Engineer: How does a nanobody grip a surface where acidic side chains, which prefer water, surround a greasy methionine? That is the problem at this site on a DEAD/DEAH box helicase from Chryseobacterium.

The target sequence, possibly one domain of the protein: MNFKNLNLINPIIRAVTEAGYSRPTEIQYSAIPHILAGRDIAASAQTGAGKTAAFAMPILQLLKRQTPDHKEIRTLILTPTQELAIQIEENFKIYSKYLPLSQLSIYEGVSIGSQLAALRKRVDVLVATPGGLLDVENQRHIDLSKIELFVLDDADKMLDMGFINHIKKILNLVSHRRQNLIFSATMPGSLKYFAKTILNNPVEIIANPASSIQQTVKRPDLKNIQPLVGSTMPARIS

The starting nanobody: DVQLQESGGGLVQAGGSLRLSCAASGSTVSRYYMGWWRQAPGKEREFVARISTDGITYLADSVKGRFTISIDSAENTLALQMNRLKPEDTAVYYCFAARTKLYWGQGTQVTVSS

Folding the sequences together gives this model.
Amino acid sequence: MNFKNLNLINPIIRAVTEAGYSRPTEIQYSAIPHILAGRDIAASAQTGAGKTAAFAMPILQLLKRQTPDHKEIRTLILTPTQELAIQIEENFKIYSKYLPLSQLSIYEGVSIGSQLAALRKRVDVLVATPGGLLDVENQRHIDLSKIELFVLDDADKMLDMGFINHIKKILNLVSHRRQNLIFSATMPGSLKYFAKTILNNPVEIIANPASSIQQTVKRPDLKNIQPLVGSTMPARIS
Amino acid sequence: DVQLQESGGGLVQAGGSLRLSCAASGSTVSRYYMGWWRQAPGKEREFVARISTDGITYLADSVKGRFTISIDSAENTLALQMNRLKPEDTAVYYCFAARTKLYWGQGTQVTVSS
């Protein structure tokens, strides 16, 4: 099982291989094909299961298919904290090493003027905390009407931190015709209810951490057990 | 990693005030988004207030104008000043801290008698 089997283009495979990725995790294997196919996603997986790469790789491929002449923000990723926004931006920079796409993170605690100046440059992927995005937007309109891909990262954490109303305000600013991806560690009832208001006929993915952890145990042989897939795997519980 | 312990709860009459404190150990509060949840018996948890790493605050509509959230960097604590308390504010109050993970305390009981 490798990234070539997921229909990823060579510039992305080259970048991720150079970064030390050898095999997709369960969440990456399950999500990447559906994201490339244009489906909405509701995915749950534990921290460390590779959720960022699971959405970043296919998003970059979808954006590469069309590159408009003029600047427009085409992907918006909401995440709960400054530290997570910085990490996501850094990961996009790594995976896009061989692509003509740019990214920016915005969050609380950075001068509004410097963030507005950065937004005047071409930004294809915007990563933001919900509060940071609204602070900047309140000072100057940011055109989010061209968003093709919208991601809620760590959505359970954002709800726990009280960001639901900020996210609702942001949803009024983004394009109605878009692909929506929700990634979370847990999927409590309140999140399930909120996700239903955003997602259209989503693919639901629950990655088994035990399968992710056991990639090397018996394979030379892979059952992958994964009755559904592989992976091993051992589908099975740990 | 950070460990959180709430204190300052108790019984107070409607219209009164109470100050909750959340002591942090293992890390400094300024590195985290900090905040408060509450849960009344038989009800779902309710967000109360949050303060970001840069000191920007956000309060739920139900407590806006009555509660104030703040950080004391010298004592490494988060505070919730609760004024004009109502019986509806009766709950267990939990503090939380978030950076790459979400951490929460054990809770402190606030009871507002009519």
């Amino acid at each position: 099982m490798n990234f070539k089997n997921l229909n990823l283009i060579n510039p992305i495979i080259r970048a991720v291989t150079e970064a030390g990725y050898s095999r997709p995790t369960e969440i990456q294997y399950s999500a990447i094909p559906h994201i490339l196919a244009g489906r909405d996603i509701a995915a749950s997986a534990q921290t460390g299961a590779g959720k960022t790469a699971a959405f970043a790789m296919p998003i970059l491929q979808l954006l590469k298919r069309q590159t408009p002449d003029h600047k427009e923000i085409r992907t918006l990723i909401l995440t709960p904290t400054q530290e997570l926004a910085i990490q996501i931006e850094e990961n996009f920079k790594i995976y896009s090493k061989y692509l003509p796409l740019s990214q920016l993170s915005i969050y609380e605690g950075v001068s509004i003027g410097s963030q507005l100046a950065a937004l005047r440059k071409r930004v294809d992927v915007l990563v933001a905390t919900p509060g940071g995005l609204l602070d900047v937007e309140n000072q100057r309109h940011i055109d989010l009407s061209k968003i093709e891909l919208f991601v809620l990262d760590d959505a359970d954490k954002m709800l726990d931190m009280g960001f639901i109303n900020h996210i609702k305000k942001i949803l009024n600013l983004v394009s109605h015709r878009r692909q929506n991806l929700i990634f979370s560690a847990t999927m409590p009832g309140s999140l399930k209810y909120f996700a239903k208001t955003i997602l259209n006929n989503p693919v639901e993915i629950i990655a088994n951490p035990a399968s992710s952890i056991q990639q090397t145990v018996k394979r030379p042989d892979l059952k992958n057990i994964q009755p559904l897939v592989g992976s091993t795997m051992p589908a099975r519980i740990s | 990693d950070v460990q959180l312990q709430e204190s300052g709860g108790g019984l107070v009459q409607a219209g009164g005030s109470l100050r909750l404190s959340c002591a942090a150990s293992g890390s400094t509060v300024s590195r985290y988004y900090m905040g408060w949840w509450r849960q009344a018996p038989g009800k779902e948890r309710e967000f109360v207030a949050r303060i970001s790493t840069d000191g920007i605050t956000y309060l739920a509509d139900s407590v806006k104008g009555r509660f104030t959230i703040s950080i004391d960097s010298a004592e490494n604590t988060l505070a919730l000043q609760m004024n004009r308390l109502k019986p509806e504010d009766t709950a267990v109050y939990y503090c939380f801290a978030a950076r790459t993970k979400l951490y929460w305390g054990q809770g402190t009981q606030v009871t507002v008698s009519s």

Analyst: The structures and their effects on binding are all computed, not measured. Numbering runs sequentially along each chain, without an antibody scheme. Each round makes swaps in the parent, the best design so far.

Engineer: What does Y33T/T100Q do, in CDR1 and CDR3?

Analyst: It is predicted to impair binding greatly. In the parent, Y33 lies against the target's T81, Q82, E108 and M161, hydrogen bonding to E108 and the Q82 backbone, while T100 touches target E83. The variant has no reliable placement. Threonine probably lacks tyrosine's reach, but either swap could be responsible.

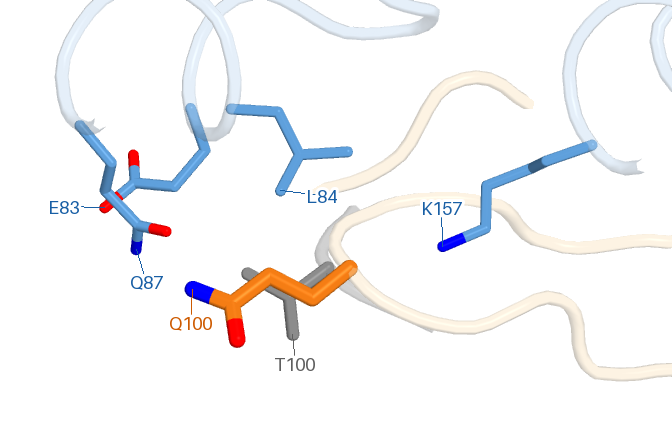
T100Q on the parent's pose near target E83 and Q87, with the old side chain gray, the new orange and target residues blue. These views use one predicted model apiece and draw its polar contacts as dashes; the text goes by what most predictions agree on, which may be fewer bonds.

Engineer: And Y58N, in CDR2?

Analyst: Predicted binding is about unchanged, so the parent stays. Y58 rests on target H166, whereas asparagine, in a shifted pose, only grazes H166 and G162. The ring appears dispensable.

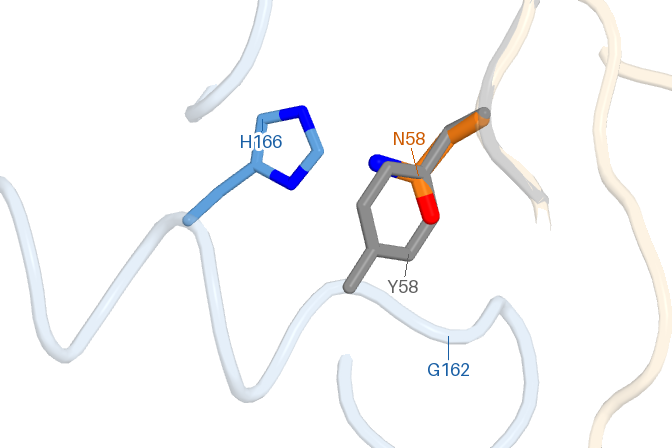
Y58N near target G162 and H166, with the parent laid onto the new pose.

Engineer: What about T100Y?

Analyst: This swap is predicted to improve binding and is carried forward. Tyrosine sits against target E83 as threonine does, and the pose moves. A broader side chain may fit better, though the contacts show no clear cause.

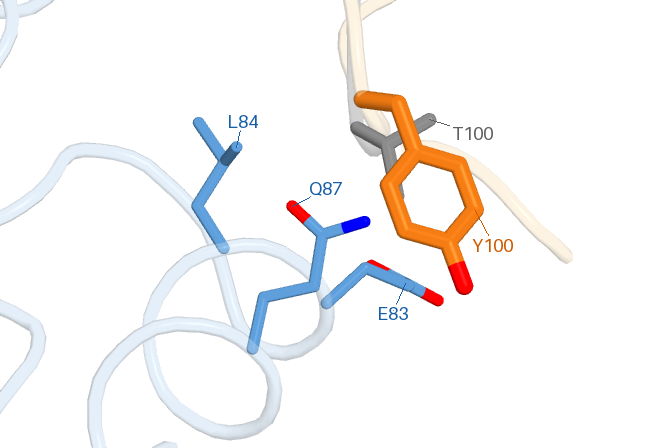
T100Y near target E83, L84 and Q87, with the parent laid onto the new pose.

Engineer: Next door in CDR3, R99N?

Analyst: It is predicted to impair binding severely, and no dependable pose emerges. The parent's R99 lies along target E83, forms a salt bridge with it, and hydrogen bonds through its backbone to target T81. Short, neutral asparagine cannot supply that charge pairing, a likely reason.

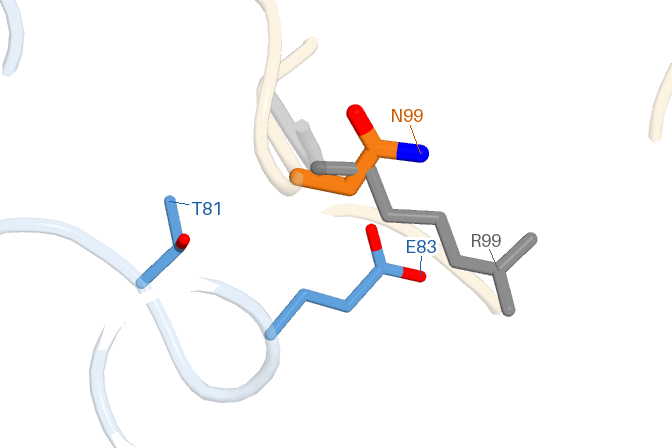
R99N beside target T81 and E83.

Engineer: How does F96L/L102Y fare, also in CDR3?

Analyst: The pair is predicted to impair binding sharply. The parent's F96 presses on target M161, and its L102 on target K157 and D160. The variant's pose is uncertain. Leucine might cover the methionine poorly, or tyrosine might crowd its neighbors.

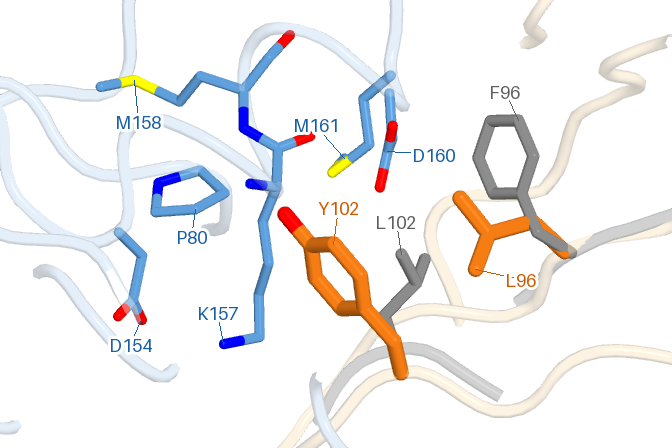
F96L/L102Y on the parent's pose near target K157, D160 and M161.

Engineer: What happens with R50H, in CDR2?

Analyst: Predicted binding is heavily impaired. R50 hydrogen bonds to the target backbone at M161 and G162 and leans on F163. The variant cannot be placed reliably, but histidine plausibly lacks the length and hydrogen bond donors to do the same.

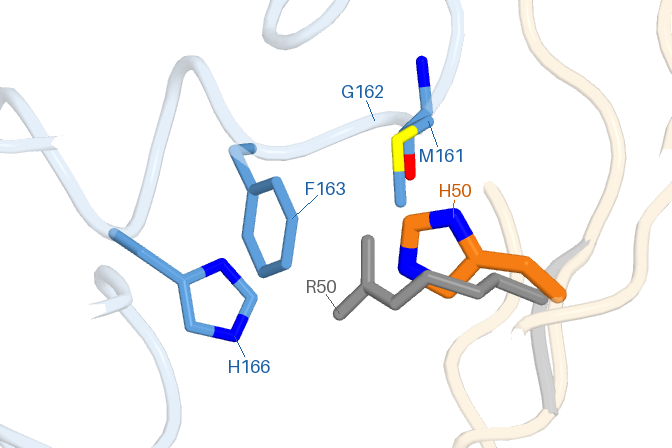
R50H on the parent's pose near target M161, G162 and F163.

Engineer: And Y33I/R99S?

Analyst: Together they are predicted to impair binding greatly. Isoleucine keeps only the contact with target M161, losing tyrosine's hydrogen bonds. Serine keeps the backbone bond to target T81 but gives up E83. The pose shifts, and binder L102 leaves target D160. Both positions lose polar partners, so neither takes the blame alone.

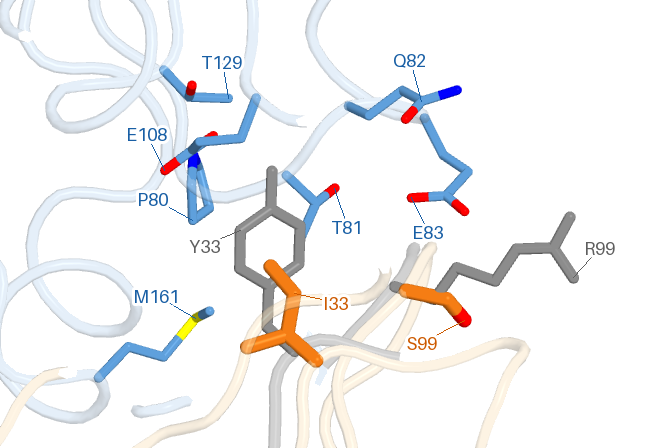
Y33I/R99S among target T81, Q82, E83, E108 and M161.

Engineer: What about F96V/Y100L?

Analyst: That is predicted to impair binding severely, leaving no trustworthy pose. The binder loses the rings that meet target M161 and E83. Smaller aliphatic side chains may leave gaps at either spot.

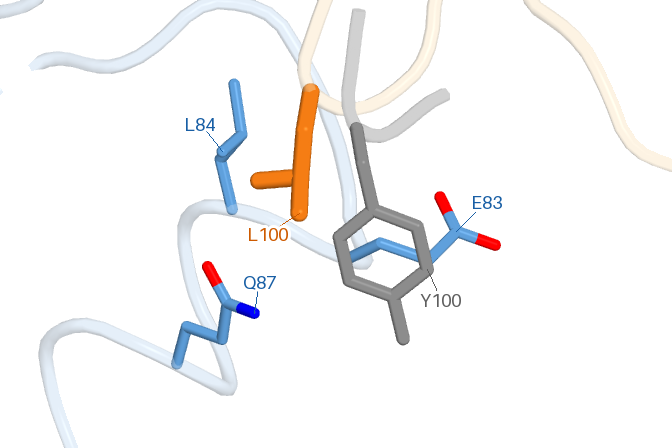
Y100L on the parent's pose near target E83, L84 and Q87.

Engineer: How about R99L/Y100E?

Analyst: A large impairment of binding is predicted. Leucine still touches target E83 and keeps the backbone bond to T81, but the salt bridge disappears. In the shifted pose, binder E100 hydrogen bonds to target Q87 and, through its backbone, K157, yet brings negative charge close to E83. The unfavorable charge changes probably outweigh those new bonds.

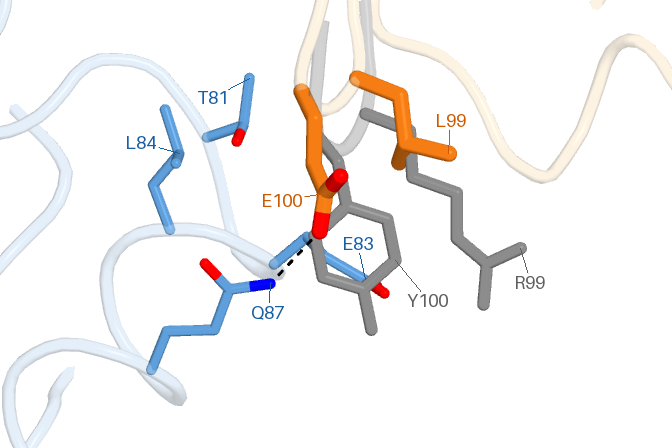
R99L/Y100E beside target T81, E83 and Q87.

Engineer: What does R50N do?

Analyst: It is predicted to impair binding strongly. Asparagine retains a hydrogen bond to the target's M161 backbone but loses G162 and F163. The pose shifts and binder W104 meets target D160, without making up the loss. As with histidine, this suggests that arginine's reach matters.

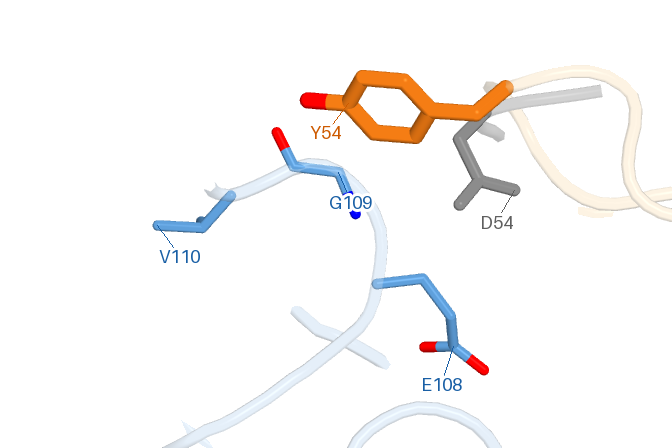
D54Y on the parent's pose.

Engineer: Before R50N in the order of rounds comes D54Y/Y58I, in CDR2 of the same parent. How does it fare?

Analyst: It is predicted to impair binding greatly. The parent's D54 touches target G109, and its Y58 target H166, but the variant has no settled pose. Since Y58N is tolerated, bulk at position 54 is a reasonable suspect, though branched isoleucine could also be at fault, so this is less clear-cut than the single swap R50N.

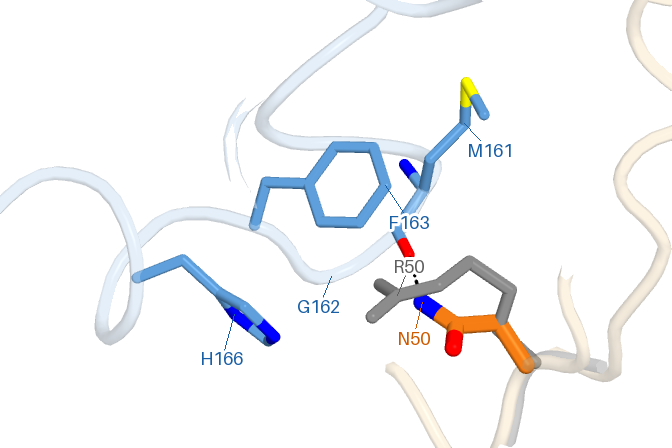
R50N beside target M161, G162 and F163.

Engineer: And Y33N/Y100E?

Analyst: This round is predicted to impair binding sharply, with the placement unresolved. Asparagine probably cannot span target T81, E108 and M161 as Y33 does, and glutamate may again be repelled by target E83.

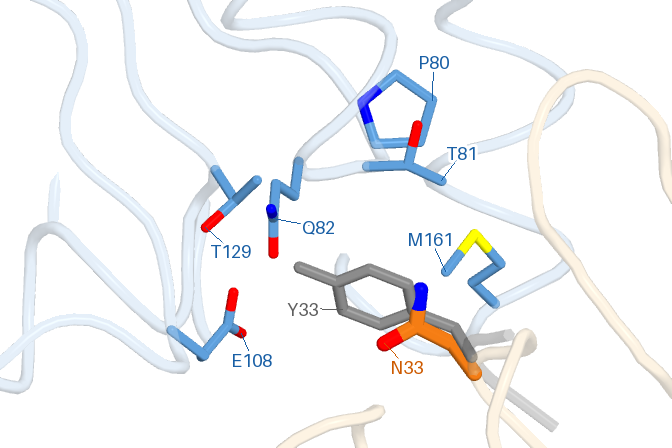
Y33N among target T81, Q82, E108 and M161.

Engineer: What of R99S/Y103E, both in CDR3?

Analyst: Predicted binding is greatly impaired, and the pose moves. Serine keeps the backbone bond to target T81 but loses the E83 salt bridge. Binder Y103 rests on target L228, whereas glutamate finds no steady partner. Either loss could contribute.

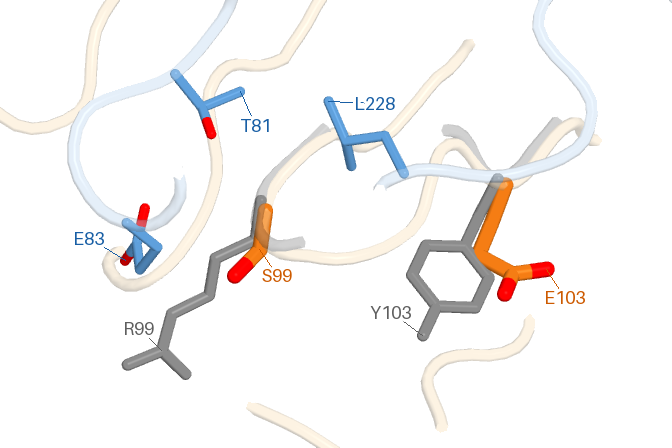
R99S/Y103E with target T81, E83 and L228.

Engineer: How does D54S/Y100Q fare?

Analyst: It is predicted to improve binding and becomes the parent. Position 54 trades contact with target G109 for a hydrogen bond to the E108 backbone. Glutamine stays against target E83 and hydrogen bonds to it and Q87. As the pose adjusts, binder Y33 regains packing against target Q82, and binder I56 meets E108. The new bonds, or removing an acid near E108, may help, but the swaps share the credit.

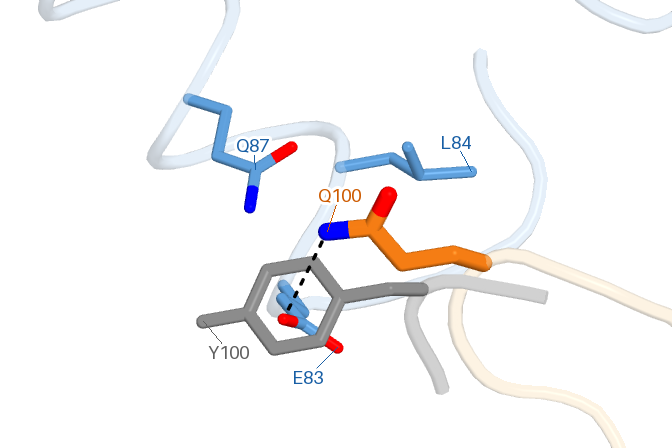
Y100Q beside target E83, L84 and Q87.

Engineer: What about Y33M/Y58L?

Analyst: These swaps are predicted to impair binding severely, with no reliable pose. Methionine lacks the hydroxyl for Y33's bonds to target Q82 and E108, and leucine replaces the ring on target H166. Position 33 seems the likelier cause, though it is not isolated.

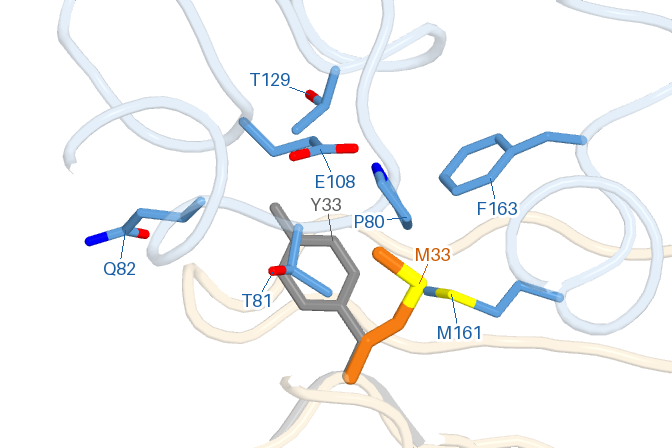
Y33M on the parent's pose near target T81, Q82, E108 and M161.

Engineer: And I56V/K101Q, in CDR2 and CDR3?

Analyst: The pair is predicted to improve binding and is kept. Valine touches target E108 as isoleucine does. Lysine only brushes target K157, and glutamine brushes K157 and T47. The pose shifts, and binder Q100 loses its contacts with target E83. Removing a positive charge near K157 might help, but the contacts do not clearly explain the gain.

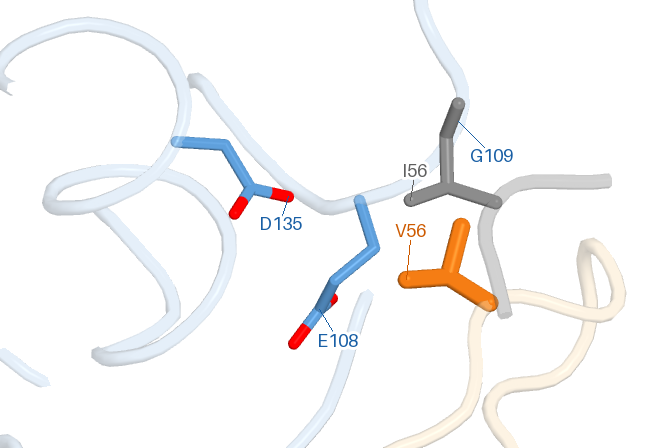
I56V near target E108, G109 and D135.

Engineer: Which design comes out best overall?

Analyst: The one carrying D54S/I56V/T100Q/K101Q, which is predicted to improve binding greatly over the start and has a confidently modelled interface.

Its sequence: DVQLQESGGGLVQAGGSLRLSCAASGSTVSRYYMGWWRQAPGKEREFVARISTSGVTYLADSVKGRFTISIDSAENTLALQMNRLKPEDTAVYYCFAARQQLYWGQGTQVTVSS

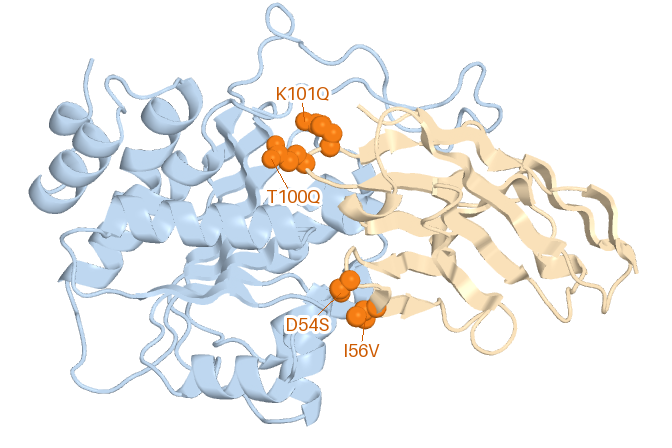
The final complex, with the target pale blue, the binder pale orange and side chains that differ from the start as orange spheres.

Engineer: So what does this target want from a binder?

Analyst: The predictions favor arginine at binder positions 50 and 99, the former reaching the target backbone at M161 and G162, the latter pairing with target E83. Single swaps support both. They also favor keeping binder Y33 and F96 around target M161, with the tyrosine bonding to Q82 and E108, although that evidence comes from paired swaps. Framework residues W37, R45 and F47 meet the target from D160 to G162, but are never varied.

Around that core, the favored combination is a small polar serine at 54, valine at 56 and neutral glutamines at 100 and 101, while 58 tolerates asparagine. The predictions argue against shortening either arginine and, less directly, against removing the rings at 33 and 96, adding bulk at 54, or placing an acid beside the target's E83.